Substitutions in a nanobody against a DUF1018 domain-containing protein

A glutamate on one helix of the target sits where the starting nanobody's framework, CDR2 and CDR3 converge, meeting both hydrophobic side chains and an arginine. The target is a DUF1018 domain-containing protein from Flavobacteriales, and the sequence shown may be one domain of it. All structures and binding effects here are computed, not measured.

Target: MITTDQIKTIQTIFSSKKKLDRDERLAYISGFFQQDIKSLKDLTKIQAIHLTRHLNGEETKQFQIYAYFDTQNPQHRALLARCHELGWVQDDNPNFVDLNRLGAWLISKRSPVKKALQDMSHKEVSKVIFAIENMIKGKYQ

Starting nanobody: EVQLVESGGGLVQTGDSLRLSCAASGSDVSIDTMAWFRQAPGKQRELVARVTSDGSTYYADFAKVRFTISRDTAKQTVYLQMSSLRPEDTAVYYCAVLLGIPAYWGQGTQVTVSS

This is the structural model for those sequences.
Amino acid sequence: MITTDQIKTIQTIFSSKKKLDRDERLAYISGFFQQDIKSLKDLTKIQAIHLTRHLNGEETKQFQIYAYFDTQNPQHRALLARCHELGWVQDDNPNFVDLNRLGAWLISKRSPVKKALQDMSHKEVSKVIFAIENMIKGKYQ
Amino acid sequence: EVQLVESGGGLVQTGDSLRLSCAASGSDVSIDTMAWFRQAPGKQRELVARVTSDGSTYYADFAKVRFTISRDTAKQTVYLQMSSLRPEDTAVYYCAVLLGIPAYWGQGTQVTVSS
Repeated sequence: MITTDQIKTIQTIFSSKKKLDRDERLAYISGFFQQDIKSLKDLTKIQAIHLTRHLNGEETKQFQIYAYFDTQNPQHRALLARCHELGWVQDDNPNFVDLNRLGAWLISKRSPVKKALQDMSHKEVSKVIFAIENMIKGKYQ
Repeated sequence: EVQLVESGGGLVQTGDSLRLSCAASGSDVSIDTMAWFRQAPGKQRELVARVTSDGSTYYADFAKVRFTISRDTAKQTVYLQMSSLRPEDTAVYYCAVLLGIPAYWGQGTQVTVSS
């Protein structure tokens, strides 16, 4: 669920950069996500991150949304750890996983489960982790 | 928020053994993957071994016979026992906690293996 700090950040960006009223902001956000968004409180934490980056002009990372994850989900944490092992990290921030690269892979032909990470069941995430682990074996053999 | 301190590196001879240690502080890392990477001059940083929270391990091919990774969860410490060291093992060895965003890395400890 979106946090109070994320809501405040988004509201500040909209008031300073877009000059939109509440209804115009919600229409903008609904178009951005292709969903009927009636309140900022309806966004997930990950949607808030993606929207914030988009509003700040970071929209060249079109596949990131598929790799958004739950930081409290142990399987998601394990998958991110495997990405560090592959070296799928940001060029300018190598301590951070490159979510755009992971997201692009998740919807590609090579992924065993072609959907966004947040939409995957536990069993489906396990298949993805196994596939990534096989790639790691190939890299370090 | 997590600080990693490696120790145990040094200059050794071919065939020697060496034990690297890495202690994590600042936050509880008991549910996270801990790992060792290495980087030789002019080469990319490469995975040596990892150990998951449930104790499962993985080793790169060059390491799986000669190196053993282990962790002491109560001490938040990961170890790399290296045996039968060779000159090609010469590198800076980095400890890591691989979790979400960001990963945390130690400063590195130099291992040099002479002929």

Numbering is sequential along each chain rather than by an antibody scheme. The glutamate is target E85, which pairs with binder R50 close to target R82. CDR3 reaches across the target's A81 and H84 to its loop residues F69, N95 and F96, while CDR2 and the nearby framework cover target residues I136, K137, Y140 and Q141. Each variant is made from the baseline, the best design so far, and compared with it.

Next to the starting design, the Y58F variant is predicted to bind better. In CDR2, Y58 packs on target I136 and K137. F58 keeps those contacts and adds target Y140 and Q141, while binder Y59 gains a backbone hydrogen bond to Q141. Losing the hydroxyl probably lets the ring settle more closely against this patch. Y58F enters the baseline.

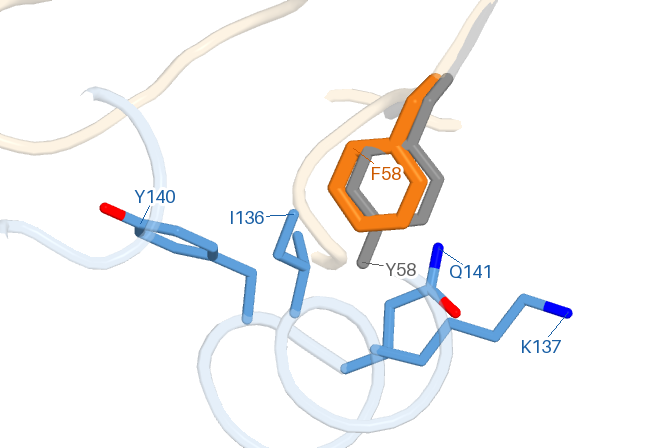
Y58F with target I136, K137, Y140 and Q141, the old side chain in gray, the new one in orange and target residues in blue. Dashes in these pictures mark polar contacts in a single prediction; some don't hold up in repeat predictions, and the text doesn't count them.

The predicted effect of L99I on binding is essentially nil. Leucine and isoleucine alike only graze target R77 from this CDR3 position, so moving the branch point seems to matter little. The baseline keeps L99.

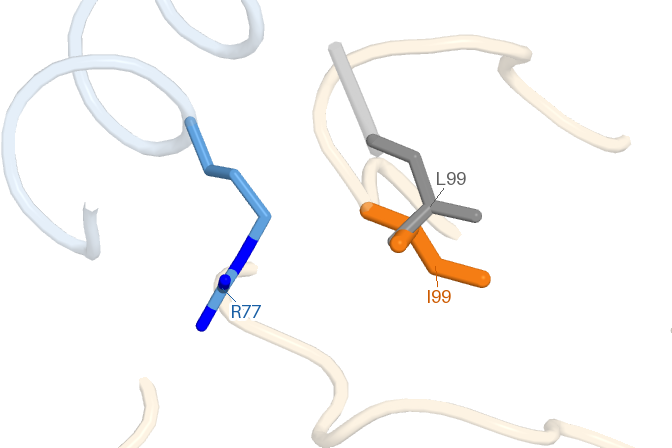
L99I with target R77.

The F58I variant shows much poorer predicted binding. Where F58 lies against target I136, K137, Y140 and Q141, isoleucine leaves the nanobody without a reliable pose. Hydrophobicity alone appears insufficient, and the patch probably needs the reach and flat face of a ring. F58 stays.

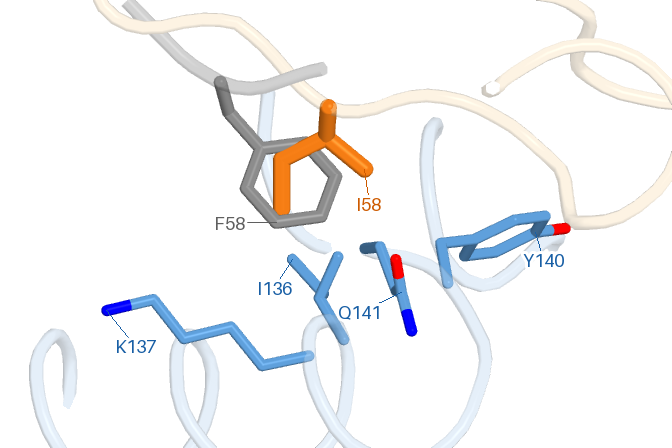
F58I with target I136, K137, Y140 and Q141.

Carrying D32Q and L98Y, the nanobody is expected to bind more weakly than the baseline. In this background, neither aspartate nor glutamine at CDR1 position 32 holds a steady contact. In CDR3, Y98 retains the leucine's packing on target A81, H84 and E85 and adds a hydrogen bond to E85, but binder T33 loses its bond to target R82. The new bond evidently does not compensate, though either substitution could be responsible. Neither is kept.

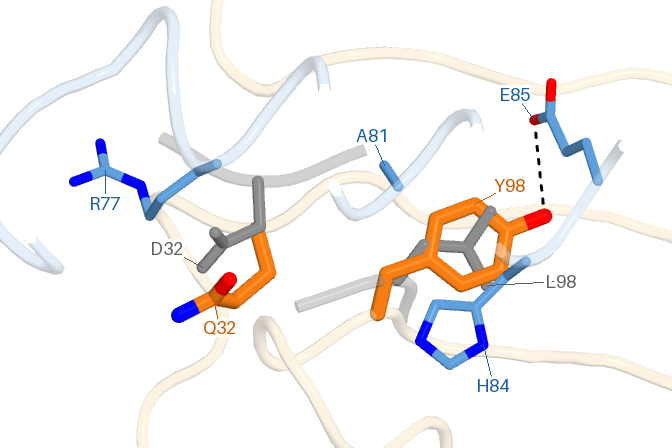
L98Y and D32Q with target R77, A81, H84 and E85.

Introduced together, L98F and I101N are a predicted improvement. F98 packs on target A81 and H84, giving up the leucine's contact with E85. Further along CDR3, N101 retains the isoleucine's contacts with target F69 and F96, adds L80 and V97, and hydrogen bonds to the V97 backbone. Binder W105 loses its bond to target N95. A polar side chain that satisfies a backbone group while still packing plausibly suits this loop, but the credit belongs to the pair. Both enter the baseline, in which binder D32 now packs on target A78 and forms a salt bridge with R82.

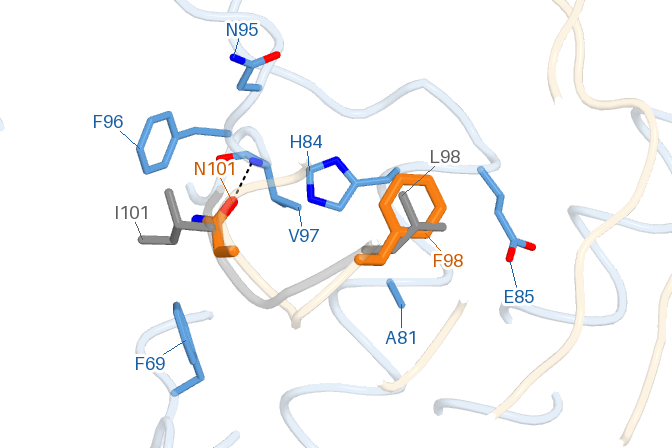
I101N and L98F with target F69, A81, H84, E85, N95, F96 and V97.

Predicted binding after D32L and R50K is far weaker. The baseline has complementary charges here, binder D32 with target R82 and CDR2's R50 with target E85, although R50 also packs against the like-charged R82. The variant has no dependable pose. Leucine cannot form a salt bridge, and lysine keeps the charge but lacks arginine's flat, multiply bonding tip, so either change could hurt. Both are dropped.

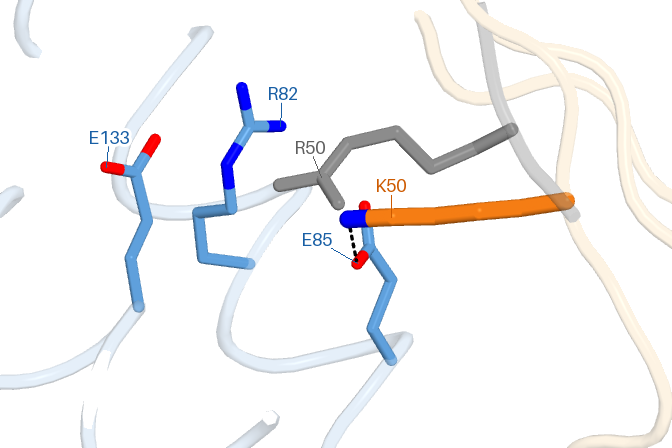
R50K with target R82, E85 and E133.

Against the baseline, the variant with D32A and R50S is predicted to bind far worse. A32 makes no stable contact, and S50 offers only a hydrogen bond to target E85, so the salt bridges at both positions disappear. Binder W105 regains its bond to target N95, while binder N101 loses its packing on L80. Relieving the repulsion between arginines apparently cannot pay for the lost pairings. The baseline stands.

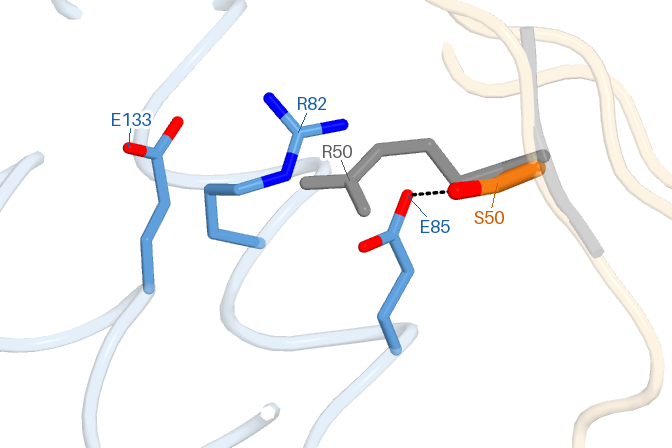
R50S with target R82, E85 and E133.

The computed result for F98K with A103T is a large loss. In the baseline, F98 covers target A81 and H84, while A103 in CDR3 packs on H84 and bonds backbone to backbone with target N95. No convincing pose emerges for the variant. A charge replacing the ring or a branched side chain crowding H84 could each explain that. Neither is retained.

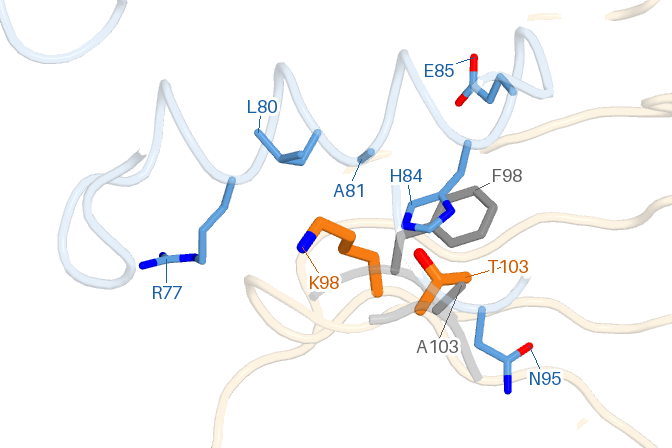
F98K and A103T, laid onto the earlier design's pose, with target R77, L80, A81, H84, E85 and N95.

The variant with R50Q and L99W shows much poorer modelled binding, and its placement on the target is uncertain. Glutamine cannot reproduce R50's salt bridge with target E85, and tryptophan adds bulk where leucine only brushes target R77. Every variant that replaces R50 fares badly, which suggests the arginine matters, but each also carries a second substitution. The baseline is unchanged.

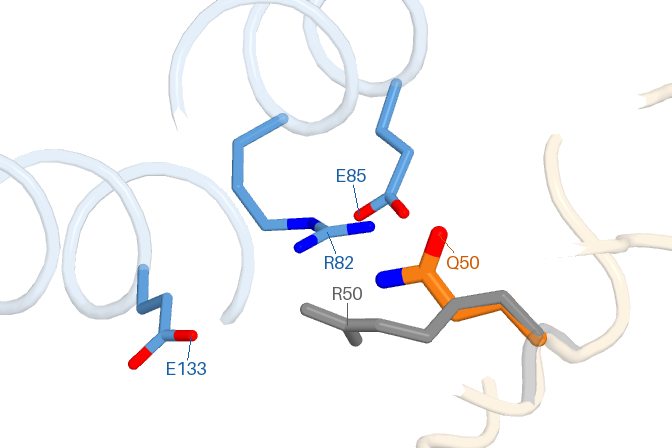
R50Q, laid onto the earlier design's pose, with target R82, E85 and E133.

With F98Y and L99I, the nanobody is predicted to be a much weaker binder than the baseline. Y98 adds target E85 to the ring's contacts with A81 and H84, and I99 still just skims R77. In the framework, L47 gains a backbone hydrogen bond to target Y140, and A60 packs on that residue. These added contacts do not explain the loss. The earlier neutrality of L99I casts suspicion on the tyrosine, though the background differs. Both are discarded.

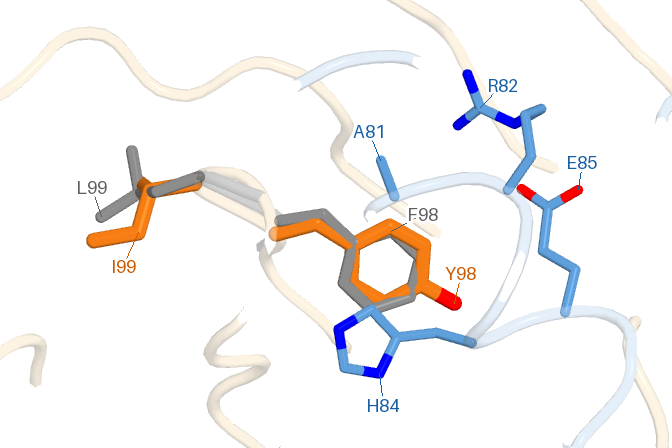
F98Y and L99I with target A81, R82, H84 and E85.

On its own, A103E is a major predicted setback. E103 still packs on target H84 but loses the alanine's backbone bond with N95. Binder D32 also loses its salt bridge to target R82, binder G100 its backbone bond to H84, and binder K64 its packing on Q141. New contacts from binder T33, F37 and L47 do not make up for this. The longer, charged side chain seems to shift the whole nanobody, and A103 stays.

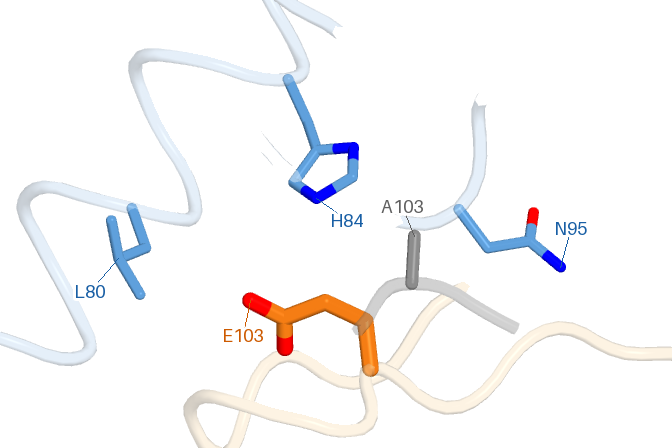
A103E with target L80, H84 and N95.

Binding after F58S and F98K is expected to be far weaker, and no trustworthy pose is found. The pair removes the ring on target I136, K137, Y140 and Q141 along with the ring on A81 and H84. Serine and lysine are probably poor covers for those surfaces, though their effects cannot be separated. Both phenylalanines remain.

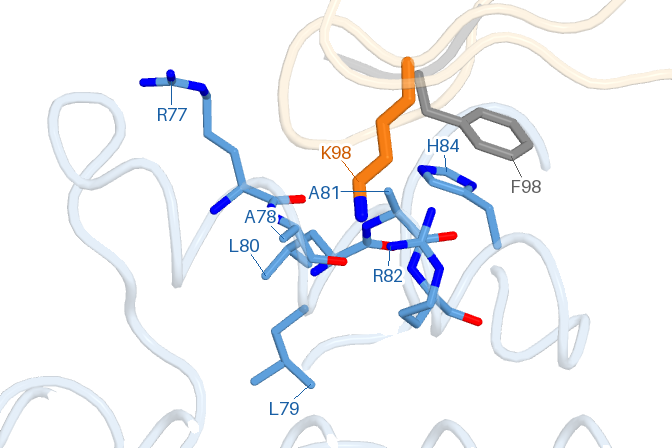
F98K, laid onto the earlier design's pose, with target R77, L80, A81, R82 and H84.

Relative to the baseline, the variant with P102A and A103K is modelled as binding far worse. A102 packs on target F96 as proline does, and K103 keeps the H84 contact and the backbone bond with N95, on which it also packs. Binder N101 gains a backbone bond with target V97. However, binder D32 switches from target R82 to R77, and the G100 and K64 contacts lost with A103E vanish again. That resemblance suggests a long side chain at 103 disturbs the fit whatever its charge, although P102A may contribute. Neither is carried forward.

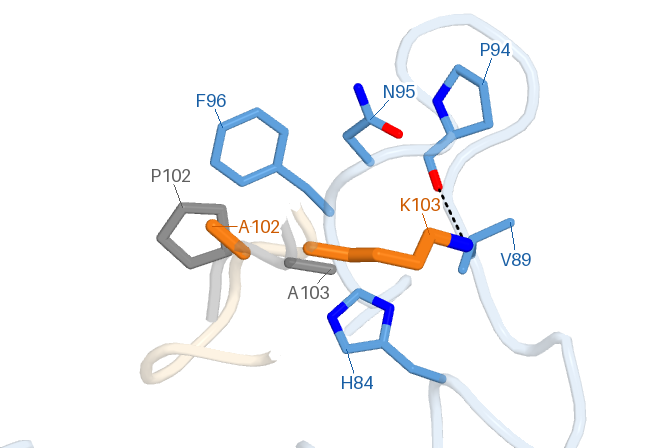
A103K and P102A with target H84, V89, P94, N95 and F96.

The prediction for N101H with P102R is a gain. H101 keeps the asparagine's packing on target F69, F96 and V97 and its bond to the V97 backbone, and trades target L80 for target L99. Its own backbone now also bonds to H84 and to the V97 backbone. R102 packs on F96, as proline does. Histidine's polar ring may suit this aromatic pocket, and removing proline may let CDR3 adjust, but neither effect is isolated. Both enter the baseline.

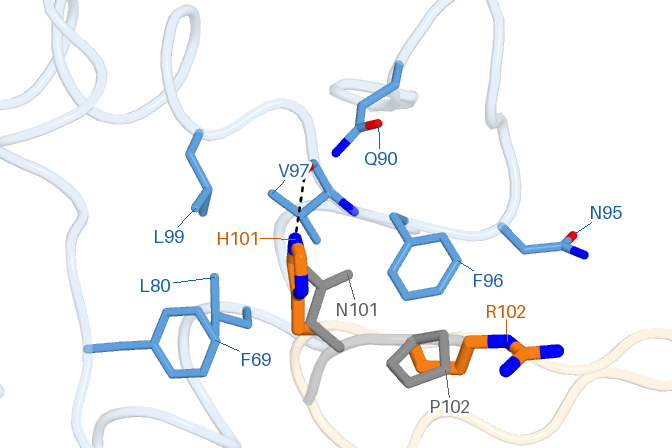
N101H and P102R with target F69, L80, Q90, N95, F96, V97 and L99.

The F98Y variant shows poorer predicted binding. Y98 again adds target E85 to A81 and H84, and binder L47 and A60 again pick up contacts with target Y140. Here the hydroxyl is the only change, and it agrees in direction with both earlier variants containing Y98. It may be awkward to accommodate beside E85, although the contacts alone do not show why. F98 stays.

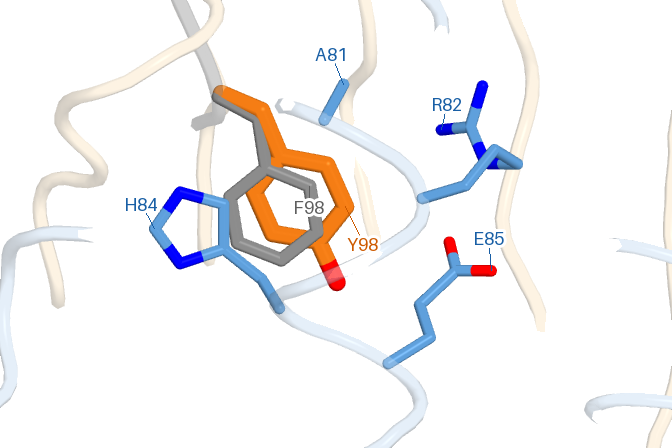
F98Y with target A81, R82, H84 and E85.

The best design overall carries Y58F, L98F, I101H and P102R. It is predicted to bind far better than the starting nanobody, with a confidently modelled interface.

Final nanobody: EVQLVESGGGLVQTGDSLRLSCAASGSDVSIDTMAWFRQAPGKQRELVARVTSDGSTFYADFAKVRFTISRDTAKQTVYLQMSSLRPEDTAVYYCAVFLGHRAYWGQGTQVTVSS

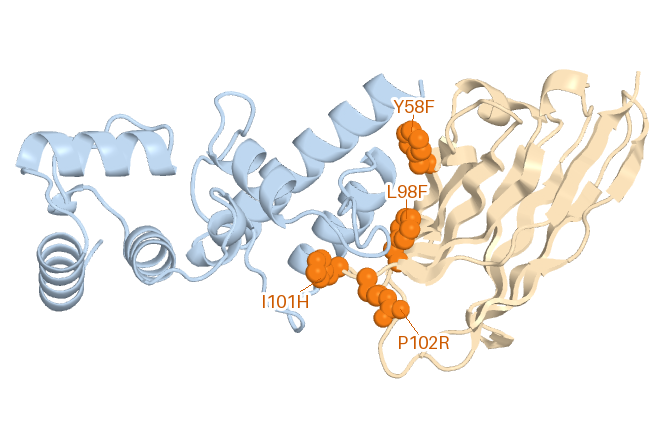
The final complex, with the target in pale blue, the binder in pale orange and side chains that differ from the start as orange spheres.

For this target, the predictions favor phenylalanine at binder position 58, against the target's I136, K137, Y140 and Q141, and at position 98, against its A81 and H84. They favor a polar side chain that can also pack at 101, with histidine alongside R102 doing best, to fill the space by target F69 and F96 and bond to the V97 backbone. Position 103 appears to need a small residue such as alanine beside target H84 and N95. Binder D32 and R50 are best kept as charge partners for target R82 and E85, though neither is tested alone, while binder position 99 contributes little contact. The predictions argue against tyrosine at 58 or 98, a non-aromatic residue at 58, lysine at 98 and long, charged side chains at 103.